# Editing a nanobody against an anti-sigma factor antagonist

The target is an anti-sigma factor antagonist from Bacillota, or possibly one domain of it. The modelled binding site is mostly helical, with leucine, isoleucine and valine side chains alongside serines, a threonine and lysines.

Target sequence: MSLEVSKKYQEEQNVWIIKPVGEVDIYTSEEFKTLLVQSIEEKKSDLIVDGENLDYIDSTGLGVLISALKKAKEYEKSISIINIKPSIKKLFELTSLNKVFTIKE

Starting nanobody: DVQLVESGGGLVQPGGSLRLSCAASGRIDDDYVMGWFRQAPGKEREFIGAIILAVDFTYYALSEKGRFTISRDNSKNTLYLQMNSLRPEDTAVYYCAASTDVLIFDPERVDYWGQGTLVTVSS

Predicted starting complex, target first:
């Protein structure tokens, strides 16, 4: 239903740490997309999505991550995903997106 | 709207190769995933594989054994399916699909289907 996102830039590694809290779905995805893309553009950085408090993500949310990855690749940067629930990890596996994003446990 | 037209189907002997084409008309942009399915007589449509246009990433059904390759010609807005080492069990109607949903392997999530092209593999 709702999504709150905290973010922290780690200057030494040139990486954004992004922590979504709640759900990424059709109602929250546009805001999340804007935040990710603008963060990458601002620092031309790698990005880590920390899913510790990510309760739900659907195909719309996967689309957001793909859009962010397209932007990161424009700067030769990458996106890593950590601390996601098994159900969310399965969505990456079903689409083979675990071959495109670095998934860490 | 998007229209998809498959071509290249026909009769081929076991062990042969065939390249199917899917011409897309209308607006296909980076928001789309495009893919291939097939349907053998009496069976449900079976996902073969897809390409995520935004990142130029191709993935295949888990059951795929590496005989099929998906590619695209951006200048002609055309999706290809190269099929090698064909077997009689590959006989089916082959469908091109497009969707804005990355879970395109679920046929309920396909936005546009082509009319299909028949491939018959027979000795």
């Amino acid at each position: 239903m709702s999504l709150e996102v905290s973010k922290k830039y780690q200057e030494e590694q040139n990486v954004w740490i992004i922590k979504p809290v709640g759900e990424v779905d059709i109602y929250t995805s546009e805001e999340f997309k804007t935040l990710l893309v603008q963060s990458i553009e601002e620092k031309k950085s790698d990005l880590i999505v920390d899913g510790e408090n990510l309760d739900y993500i659907d195909s719309t949310g996967l689309g957001v991550l793909i859009s962010a990855l397209k932007k990161a690749k424009e700067y030769e940067k990458s996106i890593s995903i950590i601390n996601i629930k098994p159900s969310i990890k399965k969505l990456f596996e079903l689409t083979s997106l675990n071959k495109v994003f670095t998934i860490k446990e | 709207d998007v229209q998809l037209v498959e071509s290249g189907g026909g009769l081929v002997q076991p062990g042969g190769s065939l390249r199917l084409s899917c011409a897309a008309s209308g607006r296909i942009d980076d928001d789309y995933v495009m893919g291939w399915f097939r349907q053998a007589p009496g069976k449900e449509r079976e996902f073969i594989g897809a390409i995520i246009l935004a990142v130029d990433f191709t993935y295949y059904a888990l059951s795929e054994k590496g005989r099929f390759t998906i590619s695209r010609d951006n200048s002609k807005n055309t999706l290809y399916l190269q099929m090698n080492s064909l077997r009689p069990e590959d006989t089916a109607v082959y469908y091109c699909a497009a969707s804005t949903d990355v879970l395109i392997f679920d046929p309920e999530r396909v936005d546009y289907w082509g009319q299909g092209t028949l491939v018959t593999v027979s000795s």

Numbering is sequential along each chain and follows no antibody scheme. At the start, the nanobody's CDR2 loop rests against target residues including Ile66, Leu69 and Ser96, while CDR3 reaches the target's Ser59, Leu62, Ile66 and Leu94. Asp30 in CDR1 forms a salt bridge with target Lys70.

All structures and binding changes here come from computer predictions, not measurements. Each mutant is made from, and compared with, the best nanobody so far, called the template.

## Leu103Phe

Leu103Phe, in CDR3, is predicted to boost binding. Leucine touches only target Ser59, whereas phenylalanine also reaches Leu62, Leu91 and Thr95. The larger ring probably covers hydrophobic surface that leucine leaves open. This mutant becomes the template.

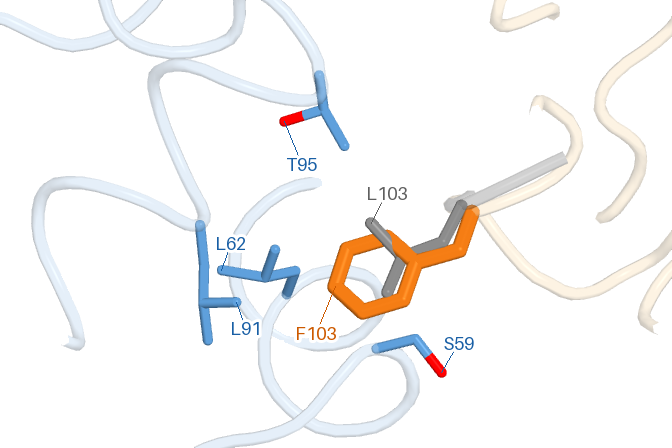
Leu103Phe, with the old side chain in gray, the new one in orange, and target Ser59, Leu62, Leu91 and Thr95 in blue. Only one of the repeated predictions is pictured each time, with dashes for its possible hydrogen bonds; the text follows the consensus of the predictions, so the two can differ.

## Phe103Thr

Phe103Thr is expected to be a much weaker binder. Small, polar threonine keeps only target Ser59 of the ring's four partners, and the neighbouring binder Val102 loses its own contact with that serine. The template keeps phenylalanine.

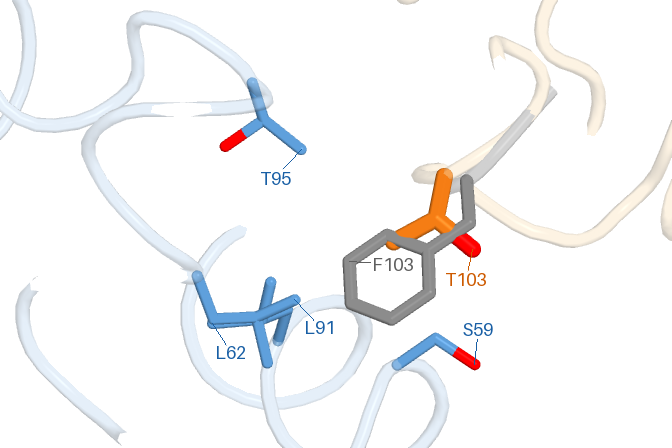
Phe103Thr beside target Ser59, Leu62, Leu91 and Thr95.

## Ala54Tyr

In CDR2, Ala54Tyr is predicted to diminish binding sharply and is dropped. Alanine only grazes target Ile66 and Lys70. There may be too little room for tyrosine, but the mutant cannot be placed reliably on the target, so no contacts confirm this.

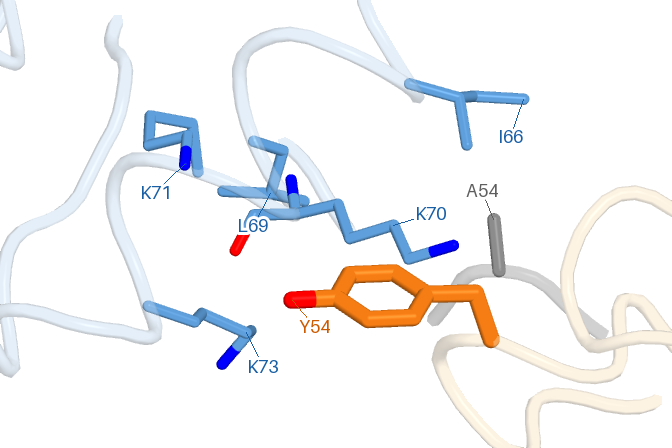
Ala54Tyr with target Ile66, Leu69, Lys70, Lys71 and Lys73.

## Phe103Glu

Phe103Glu is a far poorer predicted binder, so phenylalanine stays. The modelled complex is too uncertain to assign contacts. A plausible cause is the cost of burying a charge where the ring lies against target Leu62 and Leu91.

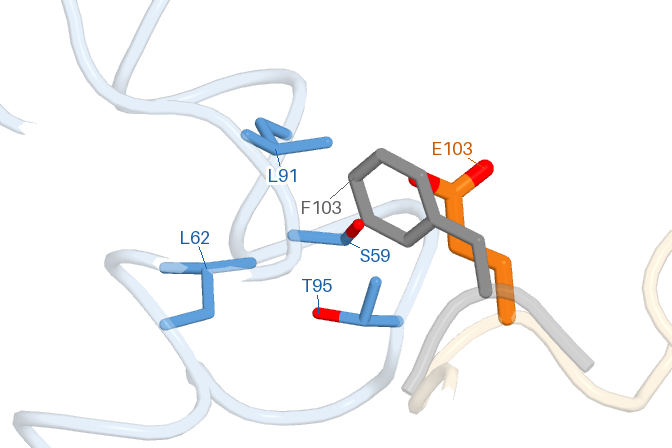
Phe103Glu near target Ser59, Leu62, Leu91 and Thr95.

## Val102Ile

Predicted binding is about the same with Val102Ile in CDR3. Both side chains are hydrophobic, branch at the beta carbon and touch target Ser59, Leu62 and Ile66. The extra carbon finds no new partner, and valine remains.

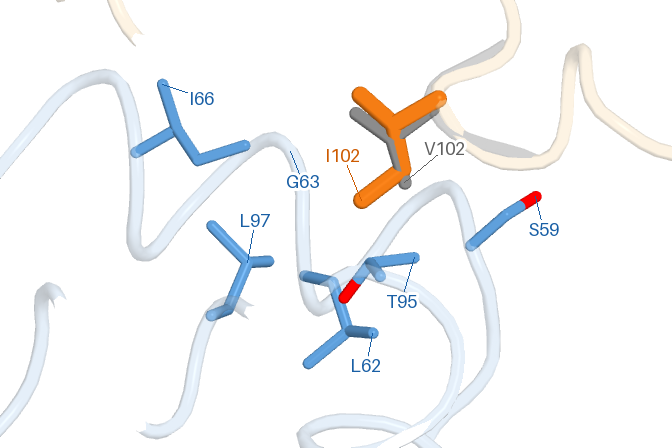
Val102Ile among target residues including Ser59, Leu62 and Ile66.

## Phe103Met

Phe103Met is expected to be a weaker binder. Methionine retains target Ser59, Leu91 and Thr95 but misses Leu62, and added packing between binder Asp30 and target Lys70 does not compensate. A flexible chain seems to fill this patch less well than the ring, which stays.

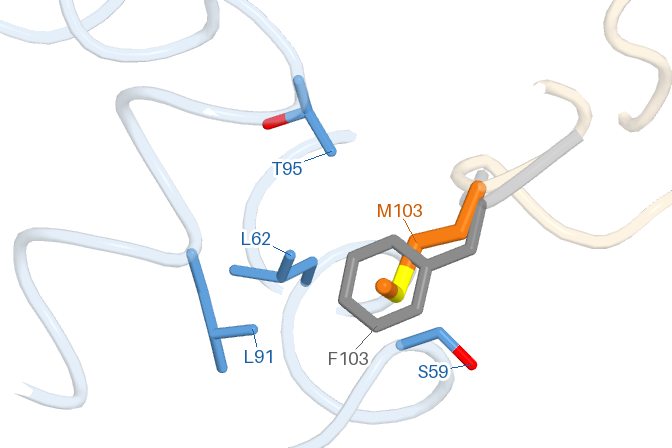
Phe103Met with target Ser59, Leu62, Leu91 and Thr95.

## Asp101Lys

The CDR3 edit Asp101Lys is predicted to diminish binding greatly and is discarded. Aspartate hydrogen-bonds to target Ser59. Lysine is longer and oppositely charged, which could disrupt that arrangement, although the mutant yields no dependable binding geometry to inspect.

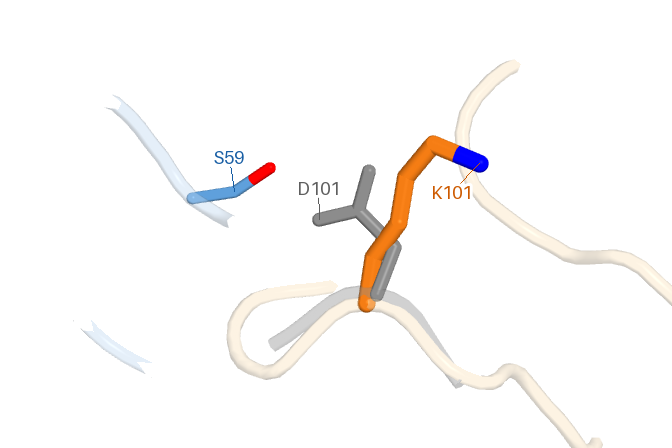
Asp101Lys, with the mutant laid onto the template's pose beside target Ser59.

## Val55Ile

Val55Ile, in CDR2, is a better predicted binder and becomes the template. Both residues lie against target Ile66, Leu69 and Lys70, so the contacts alone do not explain the gain. Isoleucine may simply fit the same surface more snugly.

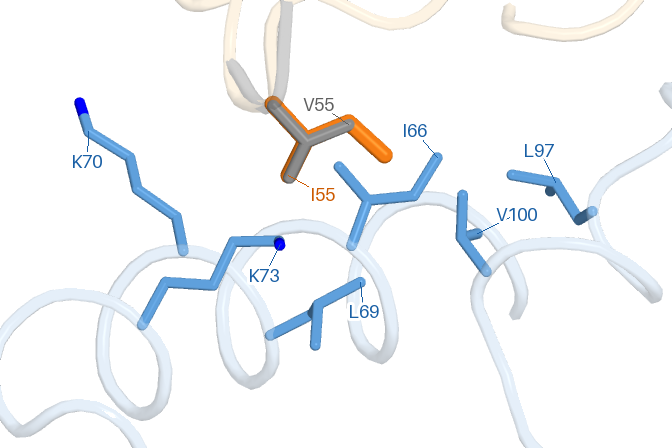
Val55Ile among target residues including Ile66, Leu69 and Lys70.

## Val102Met

With Val102Met, the nanobody is expected to be a much weaker binder. In the current template valine touches target Leu62 and Ile66, while methionine keeps only Ile66. Since isoleucine is tolerated, a compact, branched shape may matter as well as hydrophobicity. Valine is retained.

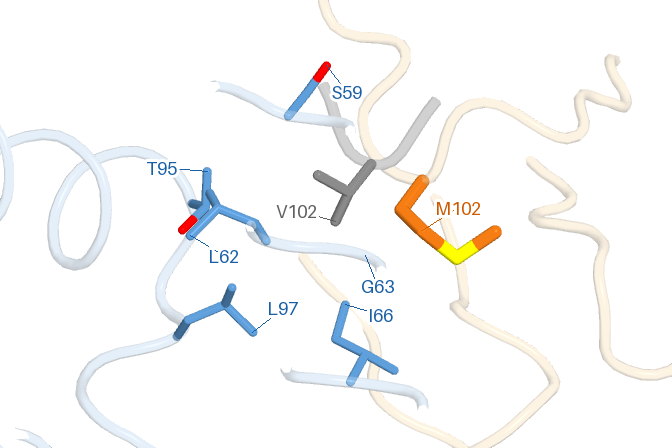
Val102Met with target residues including Leu62 and Ile66.

## Asp101Asn

Asp101Asn is predicted to diminish binding, so aspartate stays. The hydrogen bond to target Ser59 survives, but binder Val102 loses contact with target Ile66. Taken with the lysine mutant, this suggests that the negative charge matters, perhaps by helping to position CDR3.

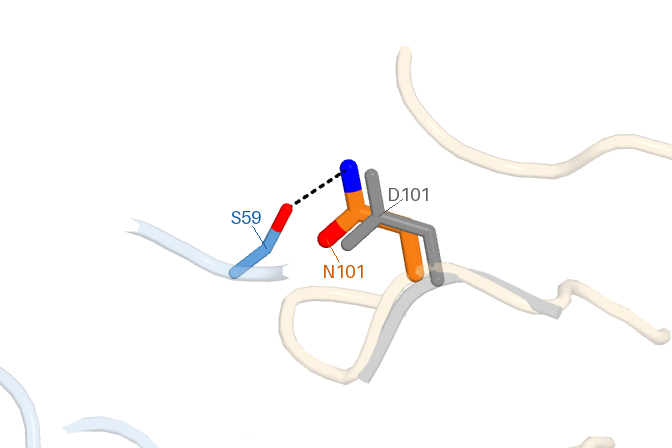
Asp101Asn next to target Ser59.

## Phe57His

In CDR2, Phe57His is predicted to boost binding. Phenylalanine rests against target Ser96, Leu97, Lys99 and Val100. Histidine gives up Lys99, keeps the others and adds hydrogen bonds to the backbone of target Thr95 and Ser96. A ring with polar nitrogens appears to suit this spot, where accessible backbone adjoins hydrophobic side chains. The edit joins the template.

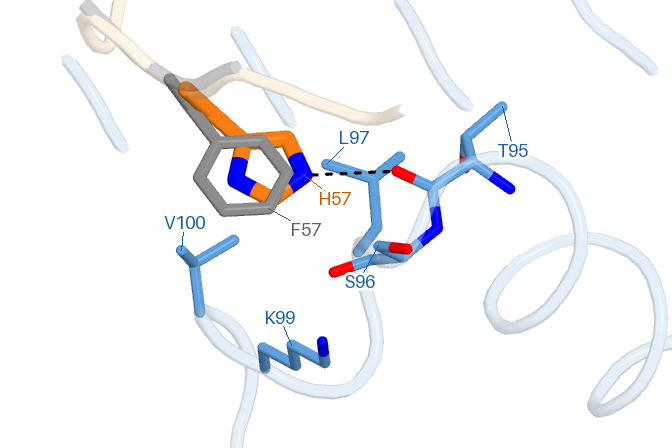
Phe57His with target Thr95, Ser96, Leu97, Lys99 and Val100.

## His57Leu

His57Leu is a poorer predicted binder. Leucine still touches target Ser96, Leu97 and Val100, but its side chain cannot form hydrogen bonds, and binder Ile52 loses target Leu97. This supports a role for the polar contacts of histidine, which is kept.

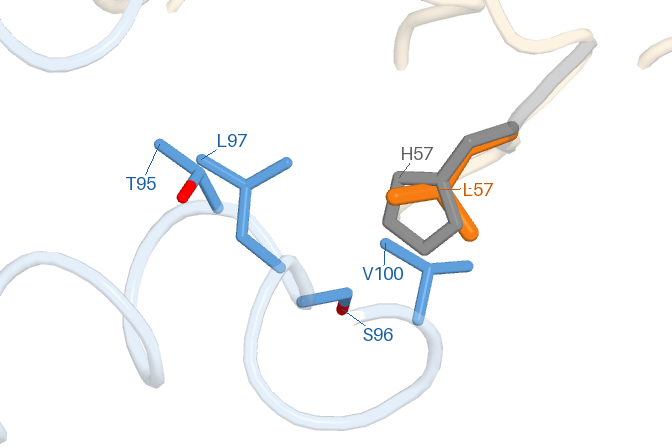
His57Leu beside target Thr95, Ser96, Leu97 and Val100.

## Ala54Thr

Ala54Thr leaves predicted binding essentially unchanged. Threonine makes fuller contact with target Ile66 and Lys70, but packing is lost between binder Asp30 and target Lys70, and between binder Ile52 and target Leu97. The gains and losses may cancel, and alanine stays.

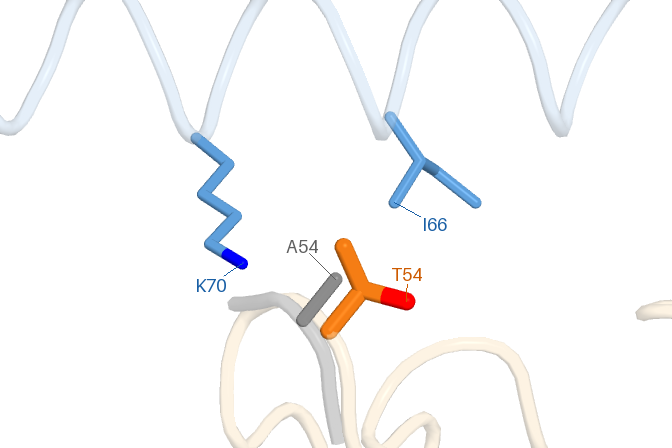
Ala54Thr near target Ile66 and Lys70.

## Val102Trp

Val102Trp is expected to be a far weaker binder and is set aside. Valine now touches target Ile66 and Thr95. Tryptophan loses Thr95, lies against Ser59, Gly63 and Ile66, and hydrogen-bonds to Ser59 through its own backbone. Binder Phe103 gains target Asp58, but binder Arg109 loses its hydrogen bond to target Ser59, and binder Asp30 its packing against target Lys70. The bulky ring probably displaces the loop.

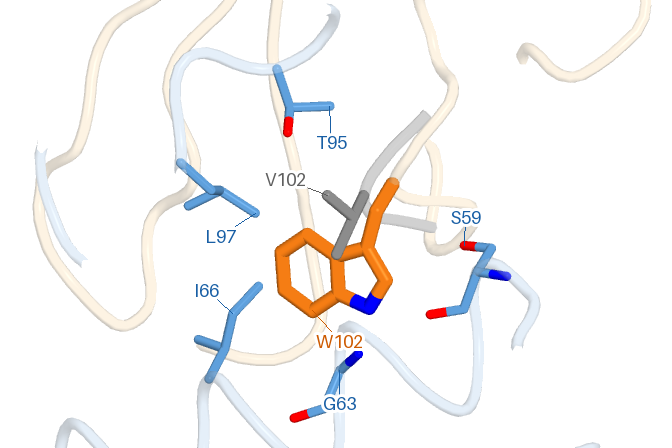
Val102Trp with target Ser59, Gly63, Ile66, Thr95 and Leu97.

## Ile52Met

The CDR2 edit Ile52Met makes little difference to predicted binding. Methionine keeps target Ile66 and Leu97 and adds Thr95, showing that an extra contact need not bring a gain. Isoleucine remains in the template.

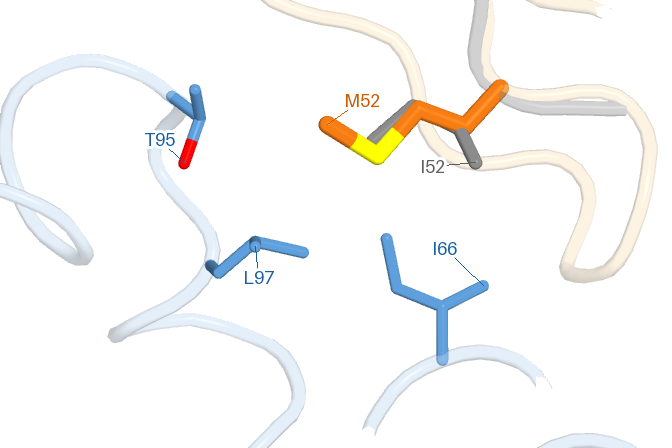
Ile52Met beside target Ile66, Thr95 and Leu97.

## Val102His

Val102His is predicted to diminish binding severely. Histidine keeps target Ile66, loses Thr95 and forms backbone-mediated hydrogen bonds with Ser59. As with tryptophan, binder Phe103 gains target Asp58, while the binder's Arg109 no longer bonds to target Ser59 and its Asp30 no longer presses against target Lys70. A ring here seems to unsettle the surrounding interface, and valine stays.

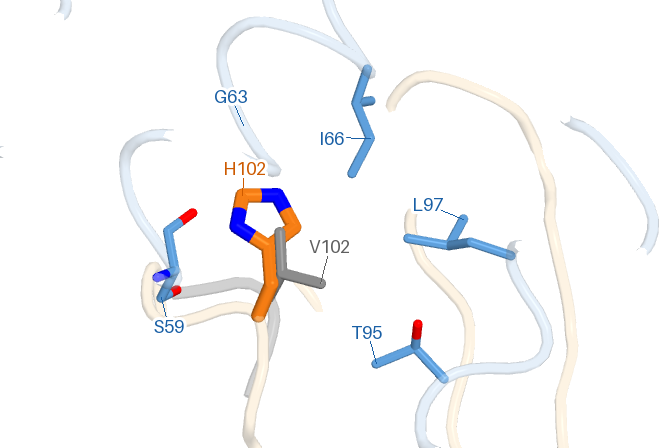
Val102His with target Ser59, Gly63, Ile66, Thr95 and Leu97.

## Tyr59Phe

Tyr59Phe, in the binder's CDR2, is expected to bind about as well as the template. Either ring touches target Thr95, though binder His57 loses target Leu97 in the mutant. The hydroxyl appears dispensable, but the edit is not carried forward.

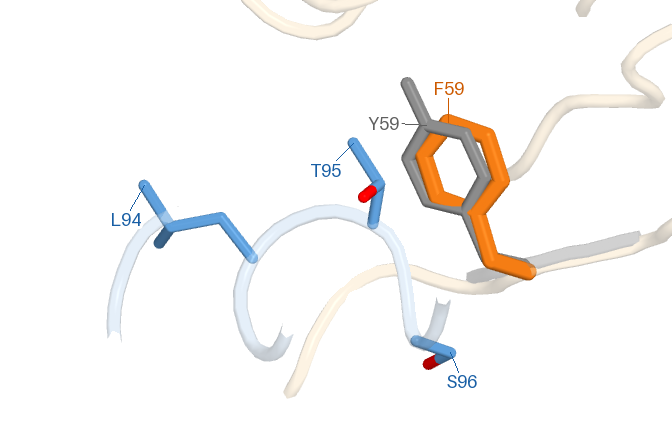
Tyr59Phe near target Leu94, Thr95 and Ser96.

## Ile55Phe

Ile55Phe is a poorer predicted binder. Phenylalanine keeps target Ile66 and Leu69 but loses Lys70. Isoleucine outperforms both the smaller valine and this larger ring, suggesting a close match in size and shape, and it is retained.

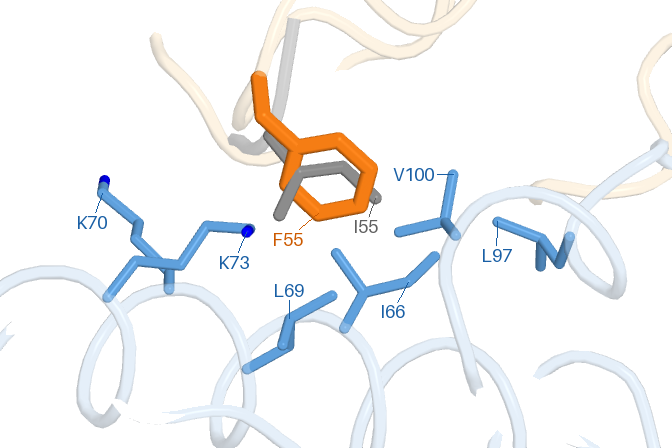
Ile55Phe among target residues including Ile66, Leu69 and Lys70.

## Leu103Phe, Val55Ile and Phe57His together

The best design carries these three edits. It is expected to be a much stronger binder than the starting nanobody, and its interface is modelled with confidence.

Final nanobody: DVQLVESGGGLVQPGGSLRLSCAASGRIDDDYVMGWFRQAPGKEREFIGAIILAIDHTYYALSEKGRFTISRDNSKNTLYLQMNSLRPEDTAVYYCAASTDVFIFDPERVDYWGQGTLVTVSS

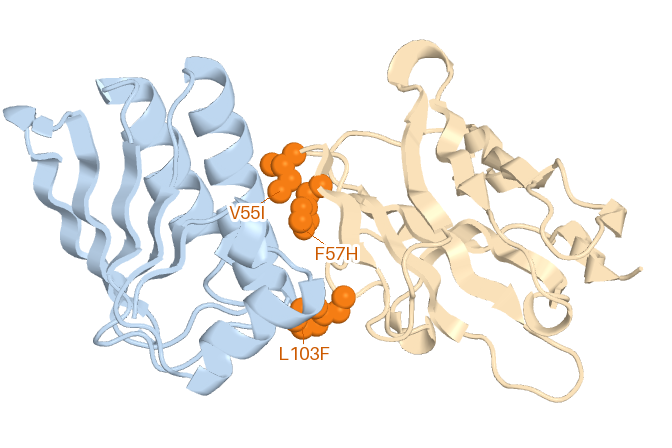
The final complex, with the target in pale blue, the binder in pale orange and the side chains changed from the start as orange spheres.

## What this target wants from a binder

In CDR3, the predictions favor phenylalanine at 103 to cover target Leu62, Leu91 and Thr95, and a compact, branched valine or isoleucine at 102 against target Ile66. They also favor aspartate at 101, which joins binder Arg109 in hydrogen-bonding to target Ser59.

In CDR2, they favor isoleucine at 55 against target Ile66, Leu69 and Lys70, and histidine at 57 to combine packing with hydrogen bonds to the target backbone. There is some latitude nearby, with methionine tolerated at 52, threonine at 54 and phenylalanine at 59. Binder Asp30 pairs with target Lys70 and binder Phe105 touches target Leu94, though no mutant tests either directly.

The predictions argue against threonine, glutamate or methionine at 103, long side chains or rings at 102, and removing the negative charge at 101. They likewise disfavor large aromatics at 54 and 55, and side chains at 57 that cannot form hydrogen bonds.